Engineer: The target is the bacterial ribosome-associated translation inhibitor RaiA: MEKRITFKGMDHSVSIENFINDKLAKIEKLLLKEKGPIFFDIVMNMEHSSKLSDVEIRINGPHFSLVAHDQEREMYSAIEKTIDKMAKEITKMKDKRRDEERNGDSYKSA

The starting nanobody, numbered sequentially along the chain, is: QVQLVESGGGLVQAEGSLRLSCLVSGDNFENSLMGWYRQAPGKQREFVARIKDDGDALYADSVRGRFTISKDNSKKTLYLQMGSLQPEDTAVYYCRLFGRGQYWGQGTQVTVSS

Predicted starting complex, target first:
Amino acid sequence: MEKRITFKGMDHSVSIENFINDKLAKIEKLLLKEKGPIFFDIVMNMEHSSKLSDVEIRINGPHFSLVAHDQEREMYSAIEKTIDKMAKEITKMKDKRRDEERNGDSYKSA
Amino acid sequence: QVQLVESGGGLVQAEGSLRLSCLVSGDNFENSLMGWYRQAPGKQREFVARIKDDGDALYADSVRGRFTISKDNSKKTLYLQMGSLQPEDTAVYYCRLFGRGQYWGQGTQVTVSS
Repeated sequence: MEKRITFKGMDHSVSIENFINDKLAKIEKLLLKEKGPIFFDIVMNMEHSSKLSDVEIRINGPHFSLVAHDQEREMYSAIEKTIDKMAKEITKMKDKRRDEERNGDSYKSA
Repeated sequence: QVQLVESGGGLVQAEGSLRLSCLVSGDNFENSLMGWYRQAPGKQREFVARIKDDGDALYADSVRGRFTISKDNSKKTLYLQMGSLQPEDTAVYYCRLFGRGQYWGQGTQVTVSS
């Protein structure tokens, strides 16, 4: 899975980059059965007027497009919250797809 | 496509109150992070408040205790209740919706007279 990580309004941080890459491993596991190619676009922005850390994660694959983002006072917290939101979006997508498959399969069993 | 339309701005005397509304058309209102920003003449756009989909709200120091942000999911509307208004609050107020892309409204003017 290819990743693009962008820092806006702040200097590049190896520590933050390592942290988000570690957290993205959880997301990659949730997407193991999805058809590729899958592209991750992560933007981390320090917004000057609010002093808030803004994190947006976009994941695009052949059959899906998902976006999550969050804002917190600290960048590490913003990353964790955005990762948790993305995990929920992925789970919701899988549940919707599974429900559609069961409805189709259950037609003949009735 | 998402569209944002602000309303409720106007002229108000100092210590007065206003309620701004932002009507959202399109998908994913309930799951969206939304906020209010403002831009005074000759200044850069600045953060005012934001609210998460779980209701957790955060405010700029300059407005904490005076402004309240809220969402009404049934009306797909973001609100900003502004109280104890001061001339320094005079600005164009913009609503913002996070998600797929960055969506901004066209703004509503708030003018606070002394």

Analyst: All structures and outcomes here are computed predictions, untested by experiment.

Engineer: What does K52R/F98P/G99A do to the nanobody?

Analyst: It comes out behind in the prediction, with no reliable pose. In the starting design, our baseline, Lys52 in CDR2 forms salt bridges with the target's Asp70 and Glu72, and Phe98 in CDR3 rests against its His69 and Gln71. Arginine keeps the charge, so I suspect that proline and alanine restrict the CDR3 backbone.

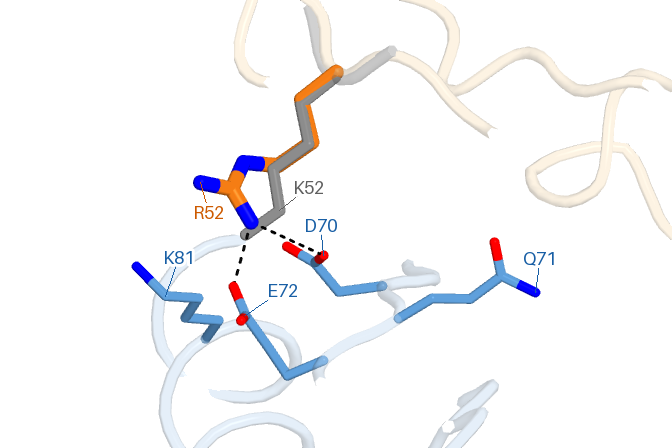
K52R near target Asp70, Glu72 and Lys81, with the old side chain gray, the new one orange and target residues blue. In every panel, a dashed line is a polar contact in that particular model; some don't hold up in repeat predictions, and the text doesn't count them.

Engineer: And K52T/D56S/R100Y?

Analyst: Predicted affinity decreases sharply, and the placement becomes uncertain. Serine would relieve the binder's Asp56 of a like-charge encounter with target Glu72, but threonine cannot replace Lys52's salt bridges, which may matter more. Tyrosine also alters the CDR3 side chain lying against target Val67.

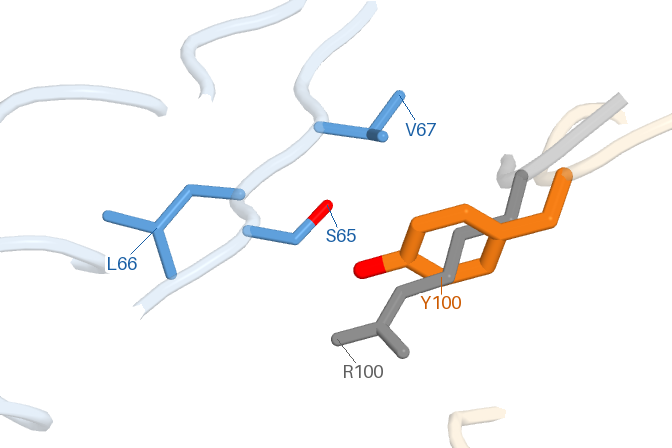
R100Y overlaid on the baseline pose, near target Ser65, Leu66 and Val67.

Engineer: How does D53E/L58I fare?

Analyst: It is far inferior by the score and has no dependable pose. In the baseline's CDR2, Asp53 only grazes target Lys85, while Leu58 sits against target Leu52 and Arg73. Both mutations are conservative, and these contacts don't explain the drop.

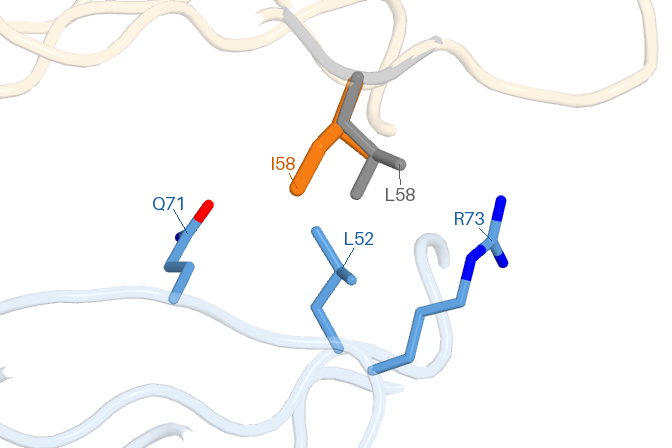
L58I overlaid on the baseline pose, near target Leu52, Gln71 and Arg73.

Engineer: What about L33S/R50H?

Analyst: It is predicted to bind much worse, without a settled position. Leu33 in CDR1 covers the target's His69, Asp70 and Gln71, and Arg50 in CDR2 hydrogen-bonds to that glutamine's backbone. Both replacements are shorter, so the packing and the bond could both be lost.

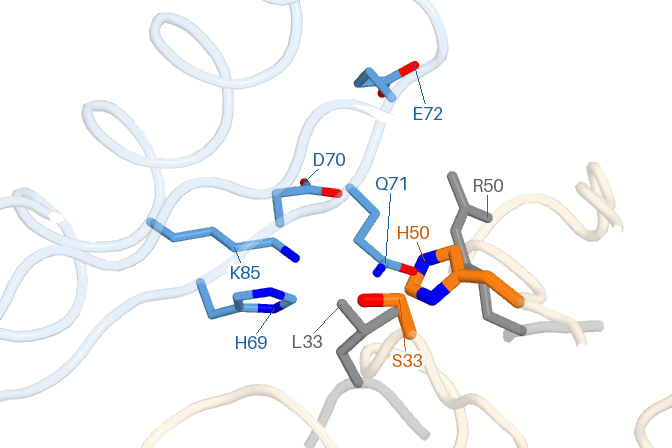
L33S/R50H beside target His69 to Glu72 and Lys85.

Engineer: Suppose we take K52E/F98Y.

Analyst: That is predicted to be very damaging, and no clear complex emerges. Tyrosine keeps Phe98's ring, but glutamate puts a negative charge where Lys52 paired with the target's Asp70 and Glu72. Repulsion is a plausible cause, despite the positive target Lys81 nearby.

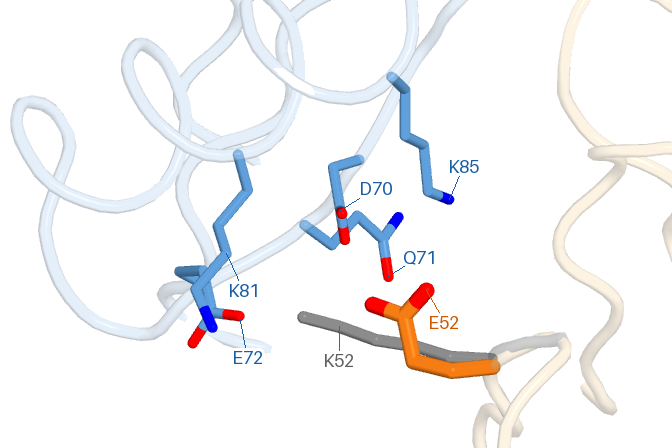
K52E overlaid on the baseline pose, near target Asp70, Glu72 and Lys81.

Engineer: Where does F98N/G99K land?

Analyst: Behind the baseline in the prediction, with an unreliable pose. Asparagine gives up the ring that lay on target His69 and Gln71. The binder's Gly99 skims target Glu56 and His69, and a lysine there might crowd the loop.

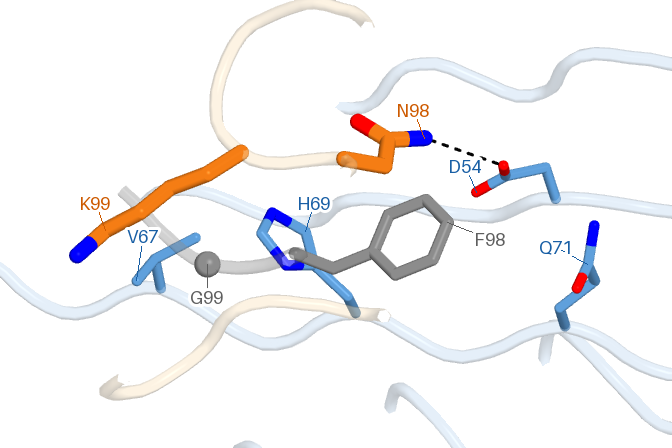
F98N/G99K near target Asp54, Val67, His69 and Gln71.

Engineer: What happens with D53E/F98K?

Analyst: Predicted affinity increases, and this becomes the baseline. Glu53, one carbon longer than aspartate, reaches target Lys85 for a salt bridge. Lys98 drops the packing on target Gln71, but still lies against His69 and pairs with Asp54. Matching opposite charges probably helps, though the credit is shared, and D53E earlier fell behind with another partner.

Elsewhere, the binder's Arg50 gains a salt bridge to target Glu72, and its Tyr59 and Asp61 engage target Arg73. Framework Phe47 loses a backbone hydrogen bond to target Ser49.

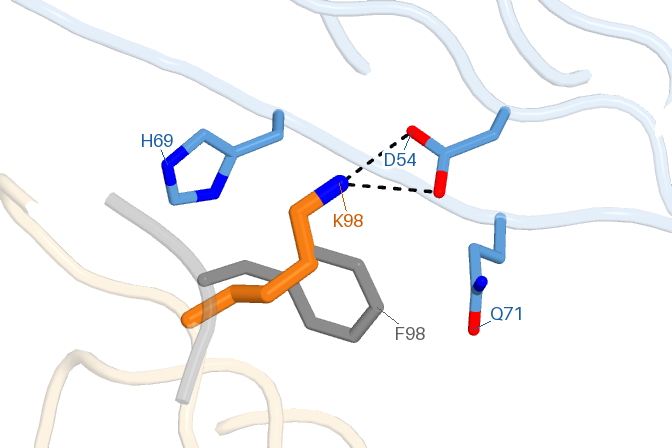
F98K near target Asp54, His69 and Gln71.

Engineer: From there, what about L33V/E53D?

Analyst: It is inferior by the score. The binder's Val33 touches target His69 instead of Asp70 and Gln71, while Asp53 loses the bridge to target Lys85 and finds no steady partner. Both positions seem to need the longer reach.

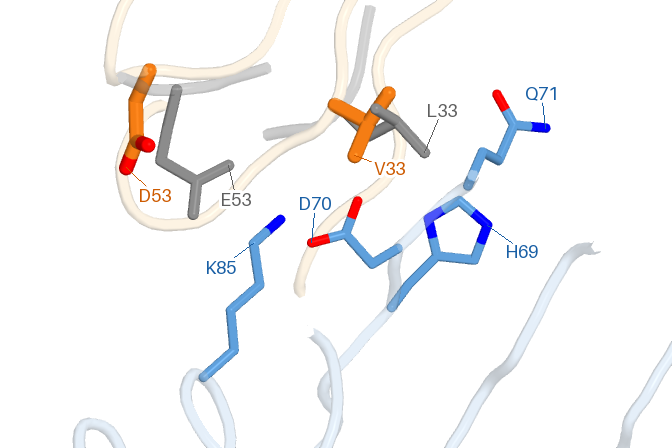
L33V/E53D near target His69, Asp70, Gln71 and Lys85.

Engineer: And L33T/R50Y?

Analyst: It comes out far behind in the prediction, with no trustworthy pose. Threonine offers less nonpolar surface than Leu33 to the target's Asp70 and Gln71. Tyrosine cannot reproduce Arg50's salt bridge to target Glu72, and may miss the Gln71 backbone too.

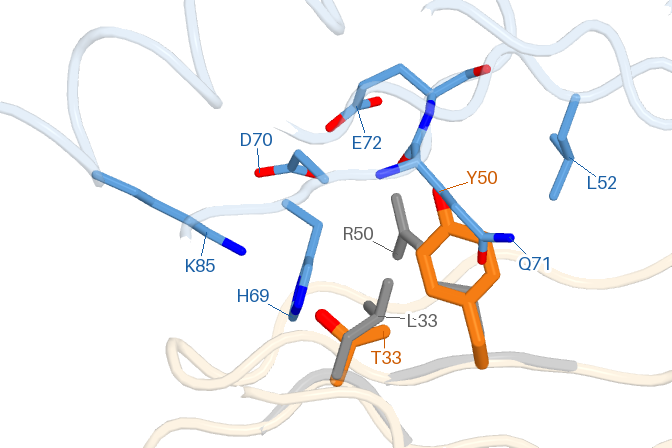
R50Y/L33T overlaid on the baseline pose, near target Leu52 and His69 to Glu72.

Engineer: How does Y59I/R100Y compare?

Analyst: It is predicted to be tolerated, about level with the baseline, which stays. Binder positions 59 and 100 keep their backbone hydrogen bonds to target Arg73 and Arg58, respectively, which may explain why their side chains can vary. Tyr100 adds a hydrogen bond to target Ser65 and packing on Val67, and framework Tyr37 bonds to target Gln71, all without a net gain.

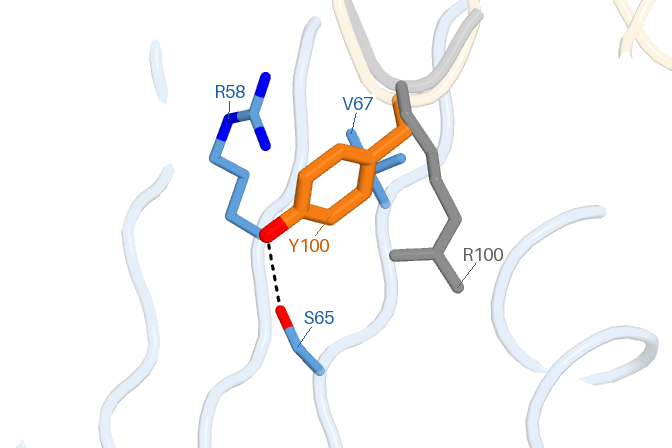
R100Y near target Arg58, Ser65 and Val67.

Engineer: What does E53R/K98R give?

Analyst: A design predicted to bind worse. Arg98 looks well placed, bridging to both Asp54 and Glu56 on the target and adding a backbone hydrogen bond to His69. But Arg53 trades the bridge with target Lys85 for a like charge near target Lys92, and the binder's Leu33 slips off Asp70. The charge reversal likely outweighs any gain.

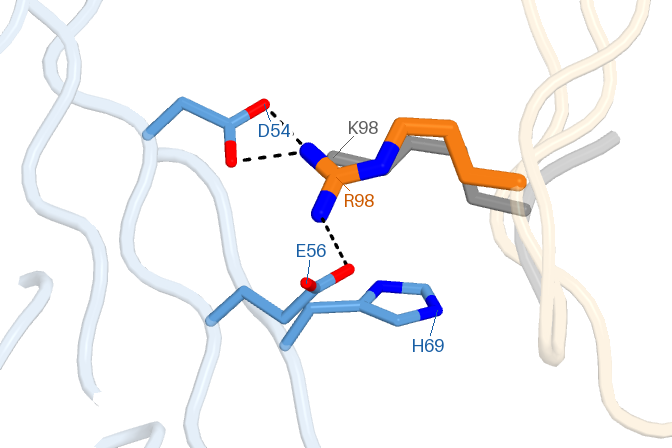
K98R near target Asp54, Glu56 and His69.

Engineer: Consider L33F/R50L/R96S.

Analyst: Predicted affinity falls steeply, and the pose is unresolved. Two binder salt bridges become impossible: Arg50 with target Glu72, and Arg96 in CDR3 with target Glu47. Phenylalanine may also be too bulky where Leu33 meets target Asp70 and Gln71.

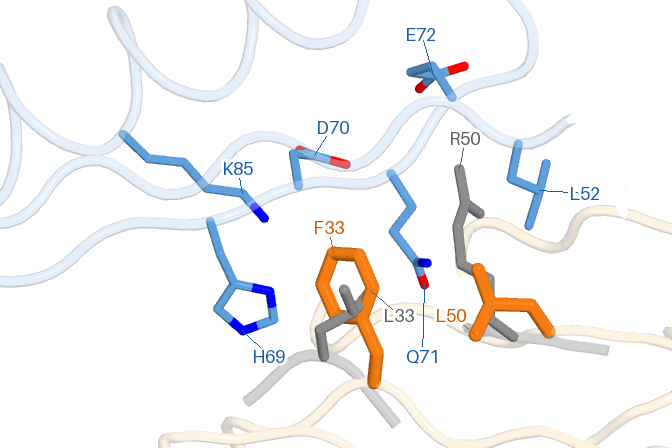
L33F/R50L near target Leu52 and His69 to Glu72.

Engineer: And L33S/E53K?

Analyst: It is much inferior by the score, with no convincing placement. Serine removes most of Leu33's packing surface, and lysine brings a positive charge to where Glu53 paired with target Lys85. Either could be responsible.

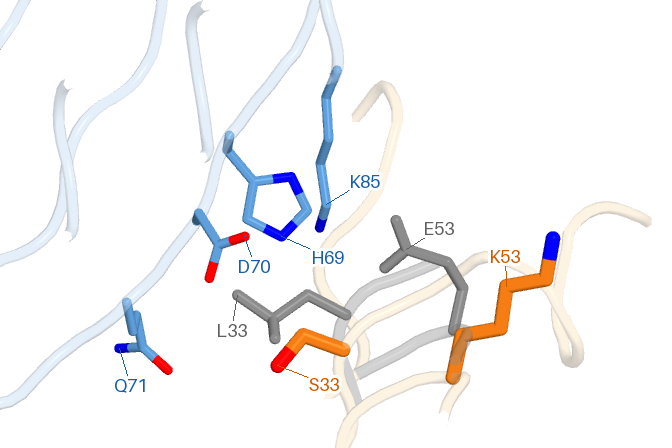
L33S/E53K near target His69, Asp70, Gln71 and Lys85.

Engineer: What about N31F/L58F?

Analyst: The pair is predicted to be severely damaging, leaving the pose in doubt. Asn31 in CDR1 has no lasting target contact to lose. The binder's Leu58 fits against target Leu52 and Arg73, where a rigid ring may be too large.

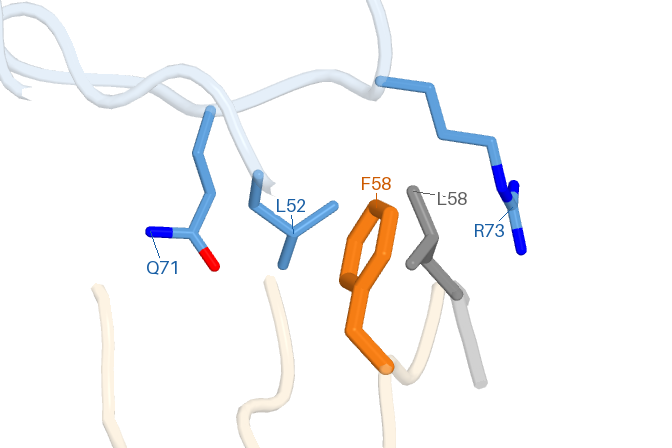
L58F near target Leu52, Gln71 and Arg73.

Engineer: How does S32D/L58I/Q102N do?

Analyst: It comes out ahead in the prediction, and all three mutations enter the baseline. Ile58 keeps leucine's packing on target Leu52 and Arg73. Asp32 in CDR1 just brushes target His69, where serine had no steady contact, and CDR3 position 102 still has none.

The binder's Phe47 regains its backbone bond and packing with target Ser49. Meanwhile its Tyr59 and Asp61 release target Arg73, and its Lys52 stops packing on Asp70. These exchanges don't clearly explain the gain, and L58I's earlier showing suggests that context matters.

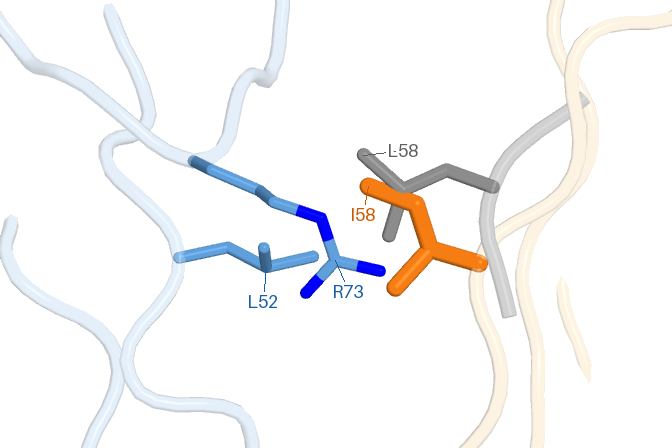
L58I near target Leu52 and Arg73.

Engineer: What follows from I58L/R96F/G99D?

Analyst: It is predicted to bind far worse, with no stable placement. Leucine has served at binder position 58 before, so suspicion falls on CDR3. Phenylalanine cannot pair with target Glu47 as Arg96 does. Gly99 now has a backbone hydrogen bond to target His69, and aspartate could disturb it while adding negative charge near an acidic surface.

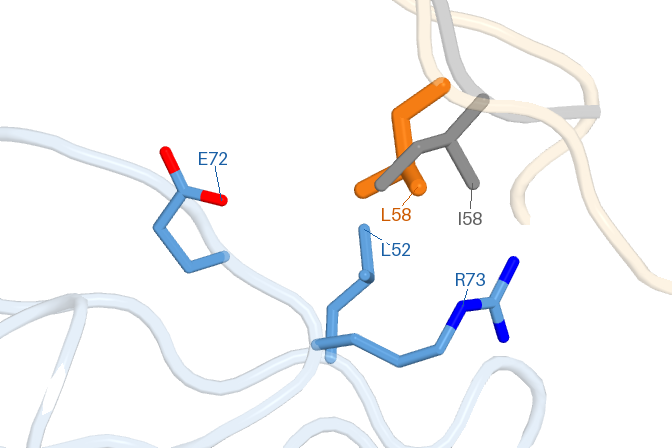
I58L near target Leu52, Glu72 and Arg73.

Engineer: And D32H/I58S/G99K?

Analyst: Predicted affinity decreases greatly, and the pose is uncertain. The binder's Asp32 has little contact to lose, but serine strips away Ile58's nonpolar packing on target Leu52 and Arg73. Replacing Gly99 may again upset the backbone beside target His69.

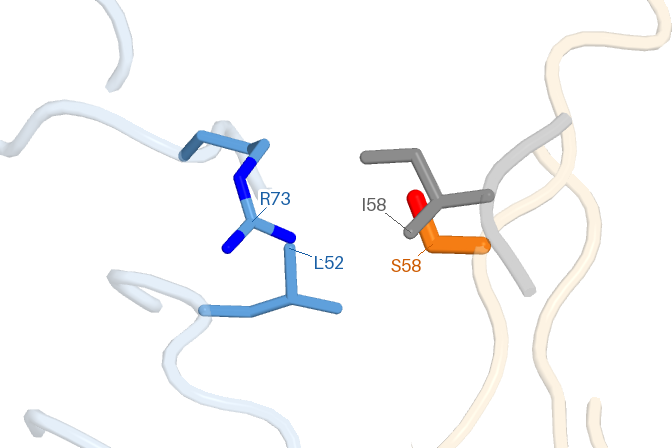
I58S near target Leu52 and Arg73.

Engineer: What is the result of R96G/K98S?

Analyst: It falls far behind in the prediction and lacks a credible pose. The baseline's Arg96 pairs with target Glu47, while its Lys98 pairs with Asp54 and lies along His69. Removing both positive side chains probably leaves CDR3 poorly matched to this acidic patch.

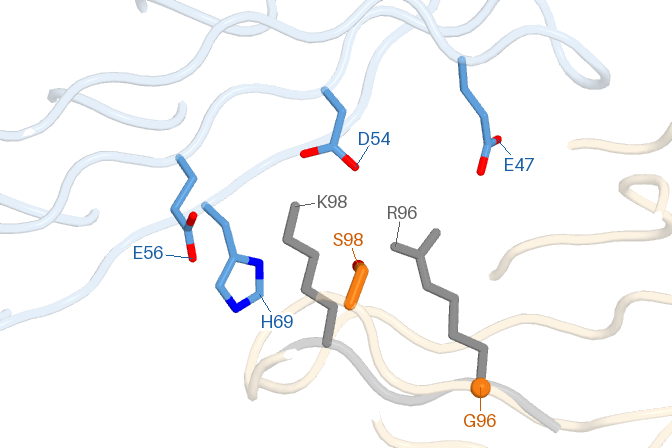
K98S/R96G overlaid on the baseline pose, near target Glu47, Asp54, Glu56 and His69.

Engineer: How about A57T/R96K?

Analyst: It is predicted to be advantageous and becomes the baseline. Position 57 in CDR2 makes no steady contact as either residue, and Lys96 only grazes target Glu47, so arginine's salt bridge there appears dispensable.

The binder's Arg50 gains another hydrogen bond to target Gln71, and Lys98 switches from target Asp54 to Glu56. Its Arg100 loses a bond to the target's Ser65 backbone and approaches the like-charged Arg58. The contacts give no clear reason for the improvement.

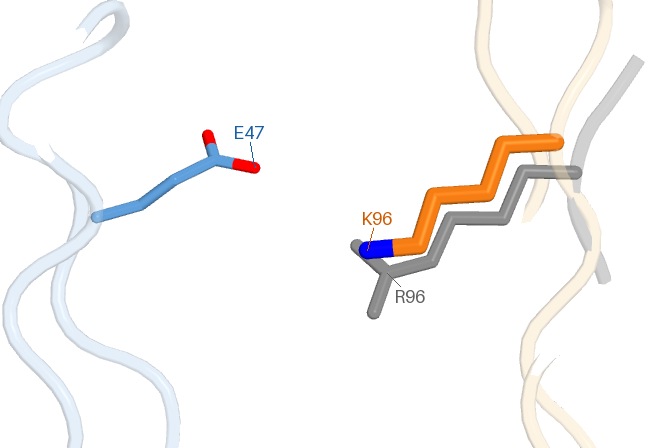
R96K near target Glu47.

Engineer: Which design is best overall?

Analyst: That one, carrying S32D/D53E/A57T/L58I/R96K/F98K/Q102N. It is far superior to the start by the score, although its predicted interface is only moderately confident.

Its sequence is: QVQLVESGGGLVQAEGSLRLSCLVSGDNFENDLMGWYRQAPGKQREFVARIKEDGDTIYADSVRGRFTISKDNSKKTLYLQMGSLQPEDTAVYYCKLKGRGNYWGQGTQVTVSS

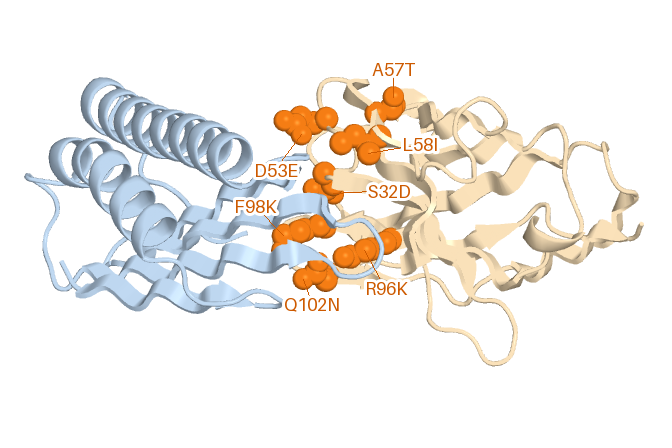
The final complex, with the target pale blue, the binder pale orange and side chains differing from the start as orange spheres.

Engineer: So what does this target want from a binder?

Analyst: The predictions favor matched charges alongside well-sized nonpolar side chains, though mutations always came in groups, so each preference is an inference.

In CDR2, they favor Arg50 hydrogen-bonding to target Gln71, Lys52 between target Asp70 and Glu72, and Glu53 reaching target Lys85. In CDR3, they favor positive residues at 96 and 98 facing the target's Glu47, Asp54 and Glu56, with Gly99's backbone bonding to His69.

For packing, they favor Leu33 against target Gln71, and isoleucine or leucine at 58 against target Leu52 and Arg73. Framework Tyr37 and Phe47, never mutated, contact the target's Glu47 and its Ser49 loop, respectively. Binder positions 59 and 100 appear more forgiving.

The changes to avoid, on these predictions, are reversing charge at 52 or 53, removing it at 50 or 96, shrinking or enlarging 33 or 58, and giving Gly99 a side chain.